The site on this target, a bacterial TGS domain-containing protein, poses a mixed chemical problem. Aromatic and aliphatic side chains from helices and strands lie beside glycine-containing loops with exposed peptide groups. A binder has to cover greasy surface while leaving the neighboring polar atoms with hydrogen-bond partners.

Target sequence: MKDLGMEDSGLNKLIVAGYKLLNLVTYFTSGLQETRAWTVTKGTKGPDAAGVIHTDFVKGYIKADVVNWKDFVENGGWNGIKGTGKMRLEGKEYIVEDGDVVYFHVAT

Starting nanobody (VHH): DVQLQESGGGLVQAGGSLRLSCAASGSISKLLAIGWWRQAPGKEREFVARIFIIGLISLADSVKGRFTISIDSAENTLALQMNRLKPEDTAVYYCFALLGDSYWGQGTQVTVSS

Modelled complex:
């Protein structure tokens, strides 16, 4: 795999423009095993967003812990974000925002 | 857990160059972010550079144009190429990774003499 040593202004501008035209937003999951990026249409709610990971998560959705990716990185992840006031607890009416880092609490 | 090992620090004259490396115990492709922070004597740790989700690069304003951050996927290492070094760049440089939680290396000393 090639290194992607681009500045965050050039490629970021092109990706943002493409996503805006396609009405898309991206959220991330980051756990002990891996990080994944997930794409949903703008306006997608938490249960449907969790369903992109696995269809069973739609009905199983309880809540989500949500942090903007910049705050997440700057505060050192899930343990570091605690007590900062930057983590939101979101019920079923949560609308995914571009750049959200999300931990879904689902019943299985 | 992610284990991180920095190397490549040392003493260099102002205007010189230095290349830091950070070896990661797990695949860098699994990380949300990987990068560098530094701490000068008597100062708070400050952001230097990071690669987010293998592609989006951010650099502190103070190092833009002088430092380059990259990943060697074959060696599973992160590098920081530091050019046109200044005495103000003197610090302990820490490799940093995010995978759910944060992980830090032990740091490597960079000293830039005038």
């Amino acid at each position: 795999m090639k290194d992607l040593g681009m500045e965050d202004s050039g490629l970021n501008k092109l990706i943002v423009a493409g996503y805006k035209l396609l009405n898309l937003v991206t959220y991330f999951t980051s756990g002990l095993q891996e990080t994944r990026a997930w794409t949903v249409t703008k306006g997608t709610k938490g249960p449907d967003a969790a369903g992109v990971i696995h269809t069973d998560f739609v009905k199983g959705y309880i809540k989500a812990d949500v942090v903007n990716w910049k705050d997440f990185v700057e505060n050192g992840g899930w343990n570091g974000i605690k007590g900062t006031g930057k983590m939101r607890l979101e019920g079923k009416e949560y609308i995914v925002e571009d750049g959200d880092v999300v931990y879904f609490h689902v019943a299985t | 857990d992610v284990q991180l090992q920095e190397s490549g620090g040392g003493l260099v004259q102002a205007g010189g160059s230095l290349r830091l490396s950070c070896a990661a115990s797990g695949s860098i492709s699994k990380l949300l972010a990987i990068g560098w922070w530094r701490q000068a004597p008597g100062k708070e740790r400050e952001f230097v550079a990071r690669i987010f989700i293998i592609g989006l690069i951010s650099l502190a304003d103070s190092v833009k144009g002088r430092f380059t951050i990259s990943i060697d996927s074959a060696e599973n290492t992160l590098a920081l190429q530091m050019n046109r070094l200044k005495p103000e760049d003197t610090a302990v440089y820490y490799c940093f990774a995010l995978l759910g939680d944060s992980y830090w290396g032990q740091g490597t000393q960079v000293t830039v003499s005038s």

Residues are numbered sequentially along each chain, not by an antibody scheme. All structures here are models, and every verdict on binding is a prediction drawn from them, not a measurement. Each mutant is built on and compared with the baseline, the best design up to that point. Edits always refer to the binder.

## Mutant 1: Leu32→Phe

In CDR1, the binder's Leu32 lies against target Phe28, Thr35 and Phe72, and its backbone hydrogen-bonds to Thr35. With Leu32→Phe, the design is a better predicted binder and becomes the baseline.

The ring keeps those contacts and also reaches target Trp69, Val73 and Val101, although binder Phe52 loses touch with target Phe28, and binder Leu56 with Trp69. The likely gain is fuller occupation of a hydrophobic hollow by a larger, flat side chain.

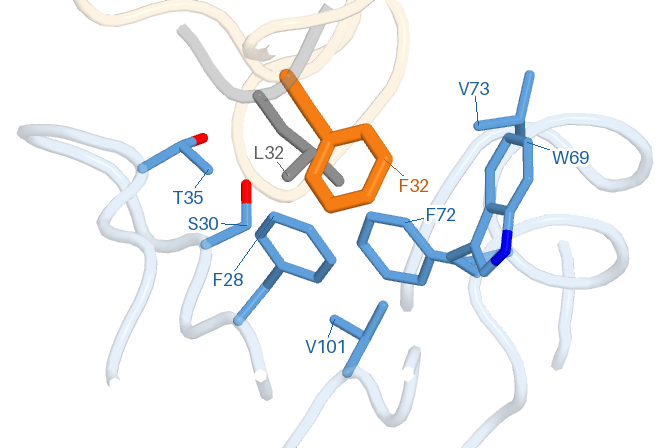
Leu32→Phe among target Phe28, Thr35, Trp69, Phe72, Val73 and Val101, with the old side chain gray, the new one orange and target residues blue. Only one of the repeated predictions is pictured each time, with dashes for its possible hydrogen bonds; only those that persist from model to model count as bonds in the text.

## Mutant 2: Ile53→Ser and Gly100→Val

Ile53 in CDR2 rests on target Phe28 and Thr35. Gly100 in CDR3 hydrogen-bonds through its backbone to target Ser30 and Trp78. Together, Ile53→Ser and Gly100→Val rank far worse.

Ser53 only grazes Thr35. Val100 contacts target Leu32 and Trp78 and keeps the Trp78 backbone bond, but no longer bonds to Ser30. Lost hydrophobic cover and a crowded loop are both plausible causes, and this mutant cannot separate them.

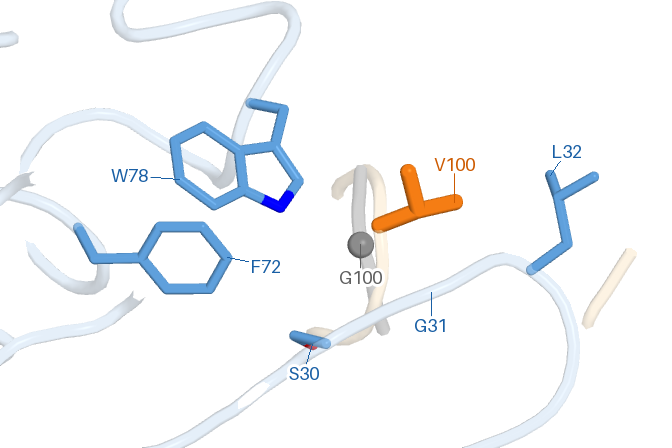
Gly100→Val beside target Ser30, Gly31, Leu32 and Trp78.

## Mutant 3: Leu99→Thr

Leu99 in CDR3 lies along the target stretch from Gly31 to Glu34 without hydrogen-bonding to it. Leu99→Thr comes out ahead in the prediction and is carried forward.

The pose shifts. Thr99 hydrogen-bonds to the backbone of target Gly31, Glu34 and Thr35 and to the Thr35 side chain, while binder Gly100 gains a backbone bond with Gly31. The backbones of binder Lys30 and Phe32 each give up a bond to the Thr35 side chain. A small hydroxyl-bearing residue probably suits this stretch because it satisfies peptide groups that leucine can only cover.

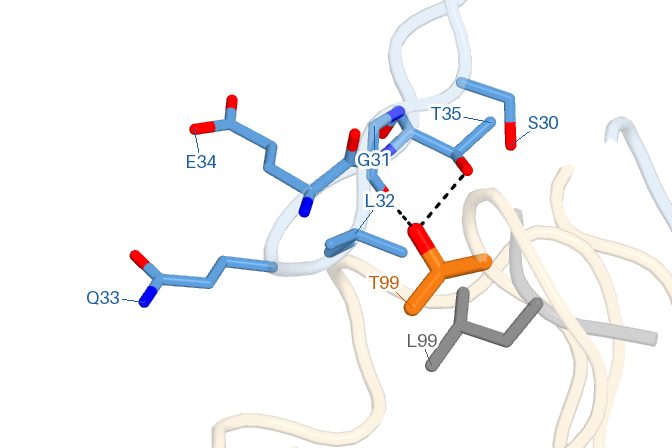
Leu99→Thr along the target segment from Ser30 to Thr35.

## Mutant 4: Tyr103→Arg

The side chain of Tyr103 in CDR3 hydrogen-bonds to the backbone of target Leu32. Tyr103→Arg is predicted to be neutral, and the baseline stands.

Arginine makes the same bond, which suggests that a long polar side chain can serve here without being aromatic. Elsewhere, binder Asp101 gains a bond to the backbone of target Trp78, and binder Ser58 loses one to Gly5.

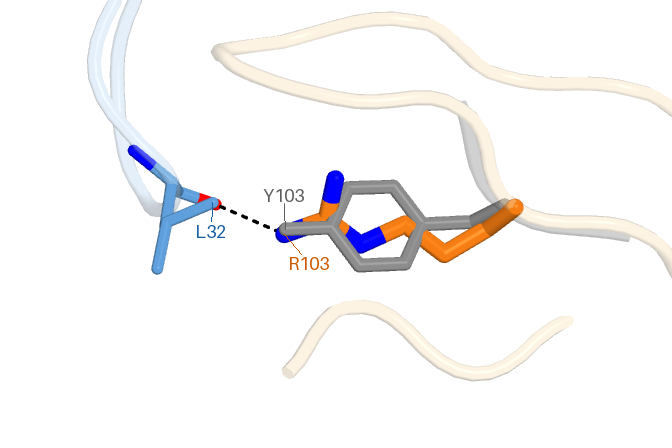
Tyr103→Arg next to target Leu32.

## Mutant 5: Phe32→Pro and Ser58→Gln

Phe32 occupies the hydrophobic hollow, while Ser58 in CDR2 bonds to the backbone of target Gly5 and touches Met6. The mutant carrying Phe32→Pro and Ser58→Gln scores far below the baseline.

No reliable complex emerges, so new contacts cannot be read. Proline removes the aromatic ring and constrains the backbone, making it the likelier culprit, but neither edit is tested alone.

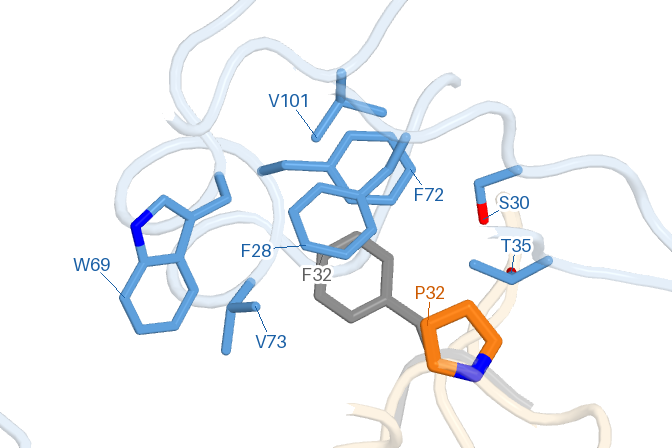
Phe32→Pro laid onto the baseline pose, with target Phe28, Trp69, Phe72 and Val73.

## Mutant 6: Phe52→Trp and Leu59→Asp

Both positions are in CDR2, where Phe52 contacts target Met6, Trp69 and Val73, and Leu59 just brushes Gly5. Combining Phe52→Trp with Leu59→Asp gives a much poorer predicted binder.

Its placement on the target is uncertain. The indole may be too large for the space at Trp69, or the new charge may disturb the binder's loop.

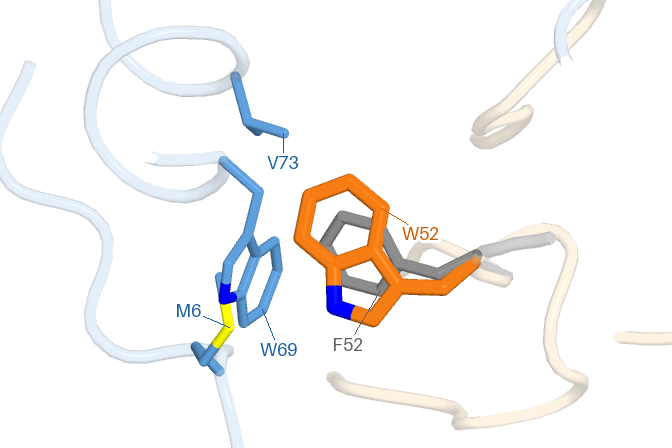
Phe52→Trp laid onto the baseline pose, near target Met6, Trp69 and Val73.

## Mutant 7: Leu98→Phe and Thr99→Ala

Leu98 in CDR3 sits against Phe72, Val73 and Gly76 at the end of a target helix, and Thr99 bonds to target Gly31, Glu34 and Thr35. Leu98→Phe with Thr99→Ala is predicted to be strongly deleterious.

The model finds no dependable binding mode. One edit adds bulk against the helix and the other removes a hydrogen-bonding hydroxyl, so either could be responsible.

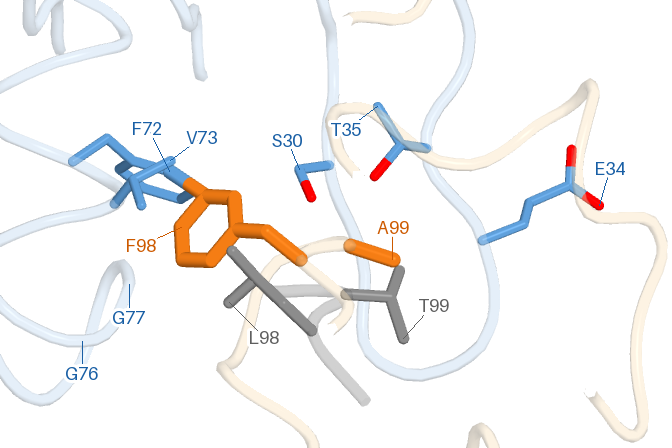
Leu98→Phe and Thr99→Ala with target Glu34, Thr35, Phe72, Val73 and Gly76.

## Mutant 8: Leu98→Phe

Here Leu98→Phe is made alone, replacing the leucine that meets target Phe72, Val73 and Gly76. It falls far behind in the prediction.

Again the pose is unresolved. This edit is therefore enough to account for the previous result, and the cost of Thr99→Ala stays unknown. A rigid ring probably cannot fit where the branched leucine does, so the enlargement that helps at binder position 32 does not transfer.

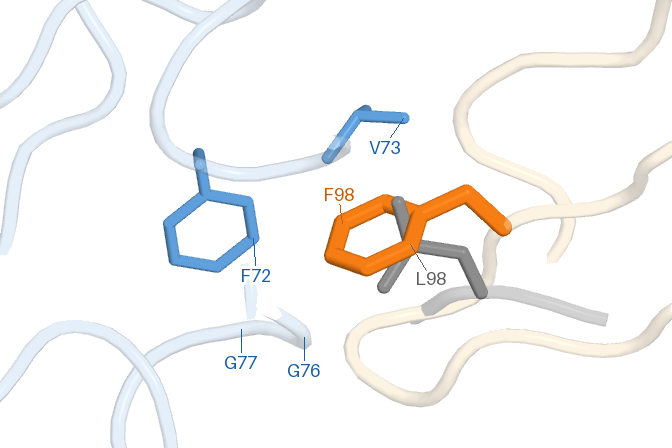
Leu98→Phe against target Phe72, Val73, Gly76 and Gly77.

## Mutant 9: Tyr103→Gly

Tyr103→Gly removes the side chain that bonds to the backbone of target Leu32. The design ranks far worse.

There is no trustworthy structure to inspect. Since arginine is tolerated, the position may need a side chain that reaches the target, or glycine may leave this end of CDR3 too flexible.

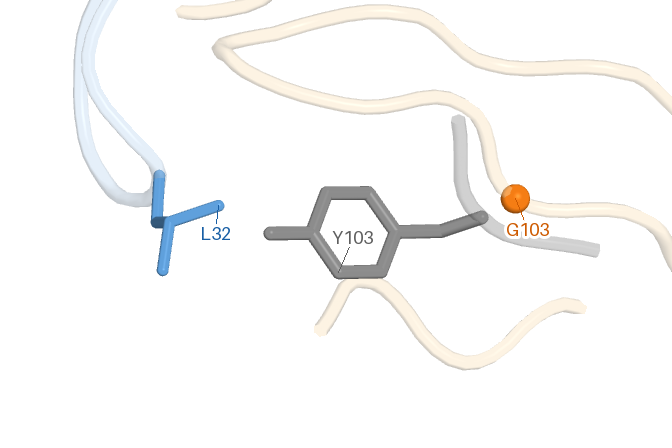
Tyr103→Gly near target Leu32.

## Mutant 10: Gly100→Tyr

In the baseline, the backbone of Gly100 hydrogen-bonds to target Ser30, Gly31 and Trp78. Gly100→Tyr makes a far poorer predicted binder.

The complex cannot be modeled with confidence. Those bonds require the chains to approach closely, which probably leaves no room for a phenol ring.

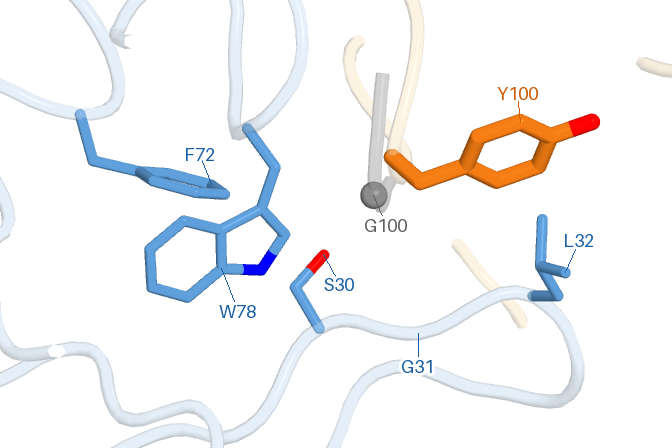
Gly100→Tyr among target Ser30, Gly31, Leu32 and Trp78.

## Mutant 11: Thr99→Pro and Gly100→Ala

Thr99 and Gly100 together bond to target Ser30, Gly31, Glu34, Thr35 and Trp78. With Thr99→Pro and Gly100→Ala, the design scores far below the baseline.

No convincing pose results. Proline lacks both the hydroxyl and a backbone NH, and both edits restrict the shapes the loop can take, so the blame cannot be divided here.

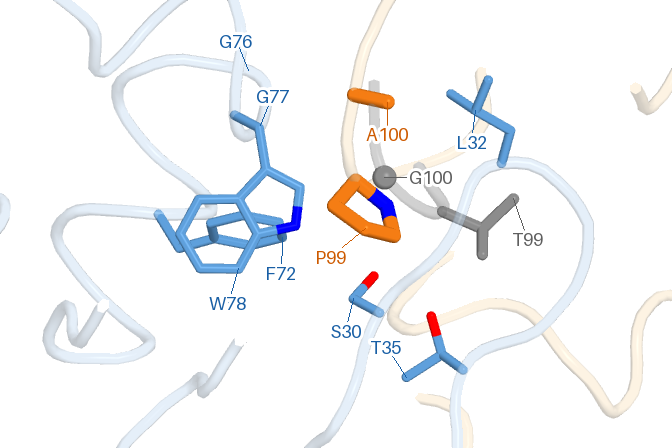
Thr99→Pro and Gly100→Ala laid onto the baseline pose, with target Ser30, Thr35 and Trp78.

## Mutant 12: Leu59→Phe

Leu59 has only glancing contact with target Gly5. For Leu59→Phe the prediction is essentially unchanged, so the edit is not kept.

Phe59 finds no consistent partner, and binder Ser58 loses its bond to Gly5. That bond also disappears in the neutral Tyr103→Arg mutant, suggesting that it contributes little.

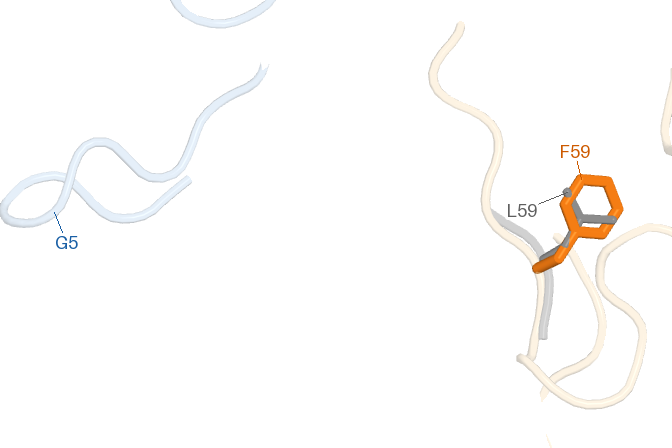
Leu59→Phe near target Gly5.

## Mutant 13: Gly100→Ala

Gly100→Ala adds just a methyl group to the residue whose backbone meets target Ser30, Gly31 and Trp78. The edit is predicted to be severely deleterious.

Even this change leaves the binder without a secure placement, and it suffices to explain the result with Thr99→Pro. Space may be very tight, or the loop may need backbone angles that only glycine adopts easily.

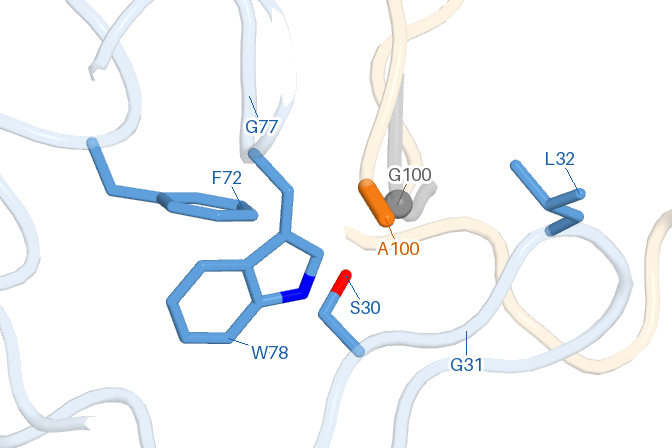
Gly100→Ala laid onto the baseline pose, with target Ser30, Gly31 and Trp78.

## Mutant 14: Phe32→Trp and Tyr103→Asp

Phe32 touches target Phe28, Thr35, Trp69, Phe72, Val73 and Val101, while Tyr103 bonds to the backbone of target Leu32. The pair Phe32→Trp and Tyr103→Asp ends far behind in the prediction.

The modeled pose is unreliable. Tryptophan may overfill the hollow, and aspartate is short and normally cannot donate a hydrogen bond as tyrosine and arginine do. Neither explanation is isolated.

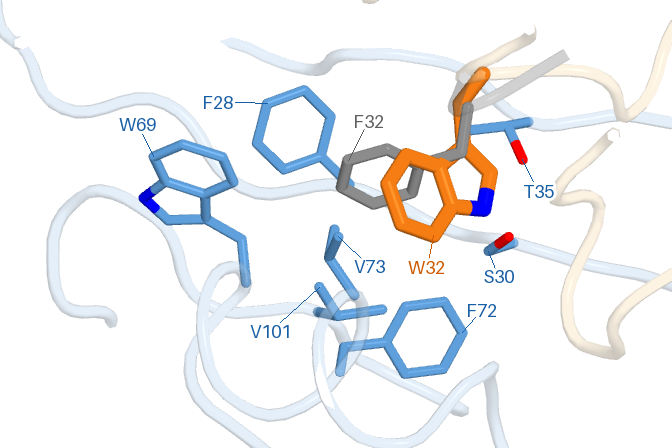
Phe32→Trp laid onto the baseline pose, among target Phe28, Trp69, Phe72 and Val101.

## Mutant 15: Gly100→Asn

Gly100→Asn puts a polar amide at the backbone contact with target Ser30, Gly31 and Trp78. It ranks far below the baseline.

No well-defined complex forms in the model. Asparagine tolerates glycine-like backbone angles better than most residues, so the result hints that lack of room matters here.

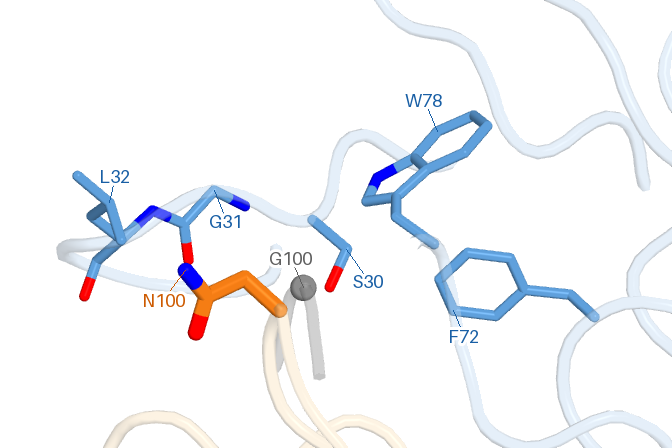
Gly100→Asn beside target Ser30, Gly31 and Trp78.

## Mutant 16: Gly100→Trp

Gly100→Trp places the largest side chain at that same junction with target Ser30, Gly31 and Trp78. The result is a much poorer predicted binder.

Its pose is again indeterminate. Small, polar and aromatic replacements all fare badly, which points to the absence of a side chain as the useful property.

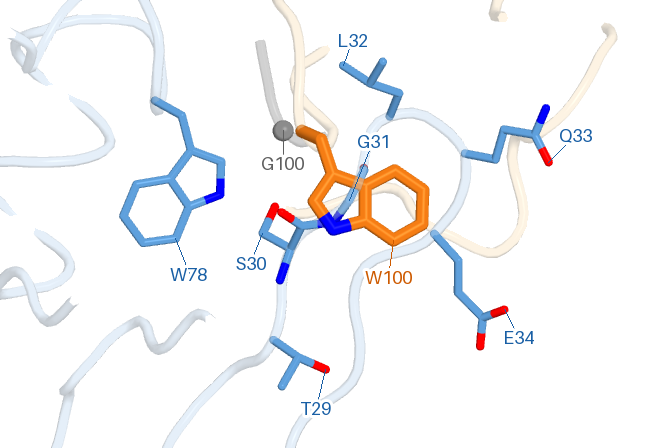
Gly100→Trp laid onto the baseline pose, with target Ser30, Gly31, Leu32 and Trp78.

## Mutant 17: Ser102→Trp and Tyr103→Trp

Ser102 in CDR3 bonds to the backbone of target Gly76 through both its own backbone and its hydroxyl, and Tyr103 bonds to target Leu32. Ser102→Trp plus Tyr103→Trp scores far below the baseline.

The model cannot settle on a binding geometry. Adjacent indoles may crowd the loop, and the serine hydroxyl is gone, but their separate effects are unknown.

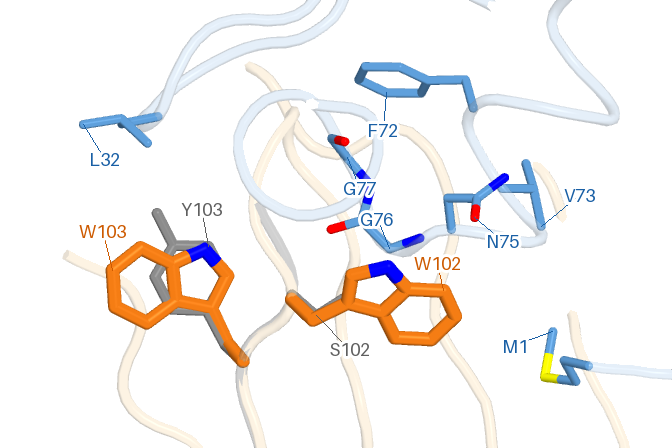
Ser102→Trp and Tyr103→Trp laid onto the baseline pose, with target Leu32 and Gly76.

## Mutant 18: Leu31→Phe and Ser58→Asp

Leu31 in CDR1 skims target Thr35, while Ser58 bonds to the backbone of target Gly5 and touches Met6. Leu31→Phe with Ser58→Asp is predicted to be beneficial, and this mutant becomes the baseline.

Phe31 makes only faint contact with target Gln33 and Thr35, and Asp58 has no lasting target partner. Binder Phe32 does regain its backbone bond to Thr35, perhaps through a subtle adjustment of CDR1. The contacts otherwise explain little, and neither edit can be credited alone.

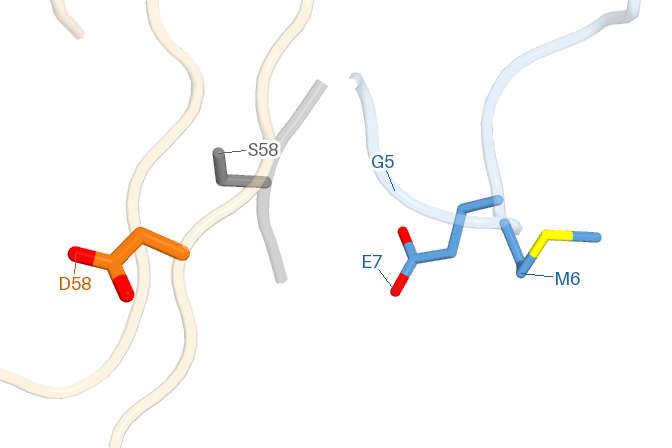
Ser58→Asp near target Gly5, Met6 and Glu7.

## Mutant 19: Arg50→Leu

Arg50 in CDR2 makes only marginal contact with target Val73. Arg50→Leu ranks far worse.

The pose shifts, with Leu50 grazing target Leu4 and binder Phe47, Ile54 and Leu56 picking up contacts with target Leu4, Leu11 and Gly10, respectively. Arginine's direct contact hardly explains so large an effect. It may support the binder's loops, or its charge may discourage this alternative hydrophobic arrangement.

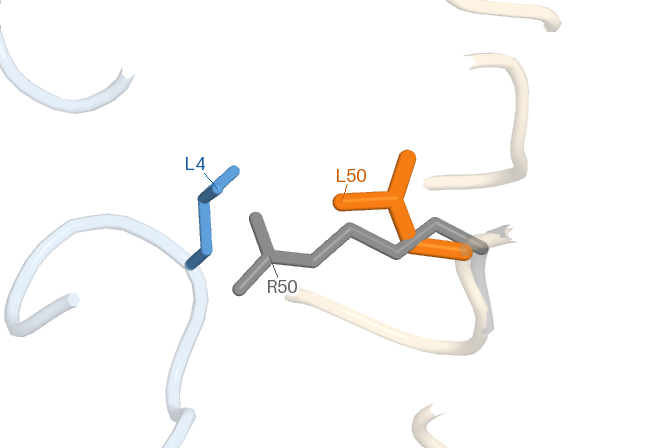
Arg50→Leu near target Leu4, with the old binder laid onto the new pose.

## What the target wants

The best design overall is mutant 18, which carries Leu31→Phe, Leu32→Phe, Ser58→Asp and Leu99→Thr. It is a far better predicted binder than the starting nanobody, and its interface is modeled with confidence.

Final sequence: DVQLQESGGGLVQAGGSLRLSCAASGSISKFFAIGWWRQAPGKEREFVARIFIIGLIDLADSVKGRFTISIDSAENTLALQMNRLKPEDTAVYYCFALTGDSYWGQGTQVTVSS

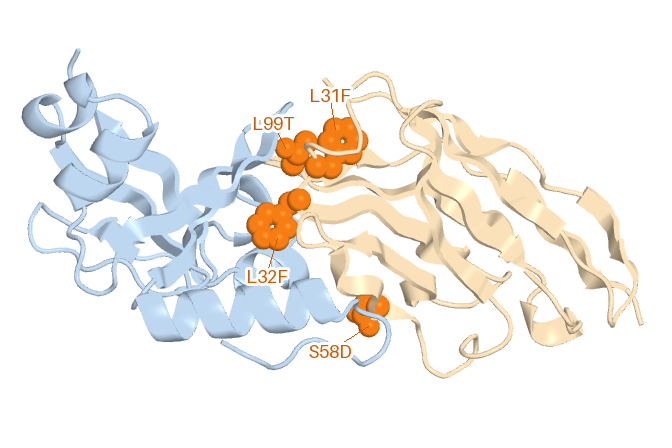
The whole final complex, with the target pale blue, the binder pale orange and side chains that differ from the start as orange spheres.

On the hydrophobic part of the site, the predictions favor side chains of matched size. Binder Phe32 fills the hollow lined by target Phe28, Trp69, Phe72, Val73 and Val101, while leucine suits position 98 against the helix. Binder Phe52, Ile53 and Ile54 extend the nonpolar cover.

Along the target's loops, the predictions favor hydrogen bonding at close range. That means a small hydroxyl-bearing threonine at binder position 99, glycine at 100, and a long donor such as tyrosine or arginine at 103. Binder Lys30, Asp101 and Ser102 add bonds to target Thr35, Asn79 and Gly76, respectively. Phe31 and Asp58 are supported only as a pair.

The predictions argue against any side chain at binder position 100, phenylalanine at 98, glycine at 103 and leucine in place of Arg50. Proline or tryptophan at 32, serine at 53 and tryptophan at 52 or 102 also warrant caution, although each appears only alongside another edit.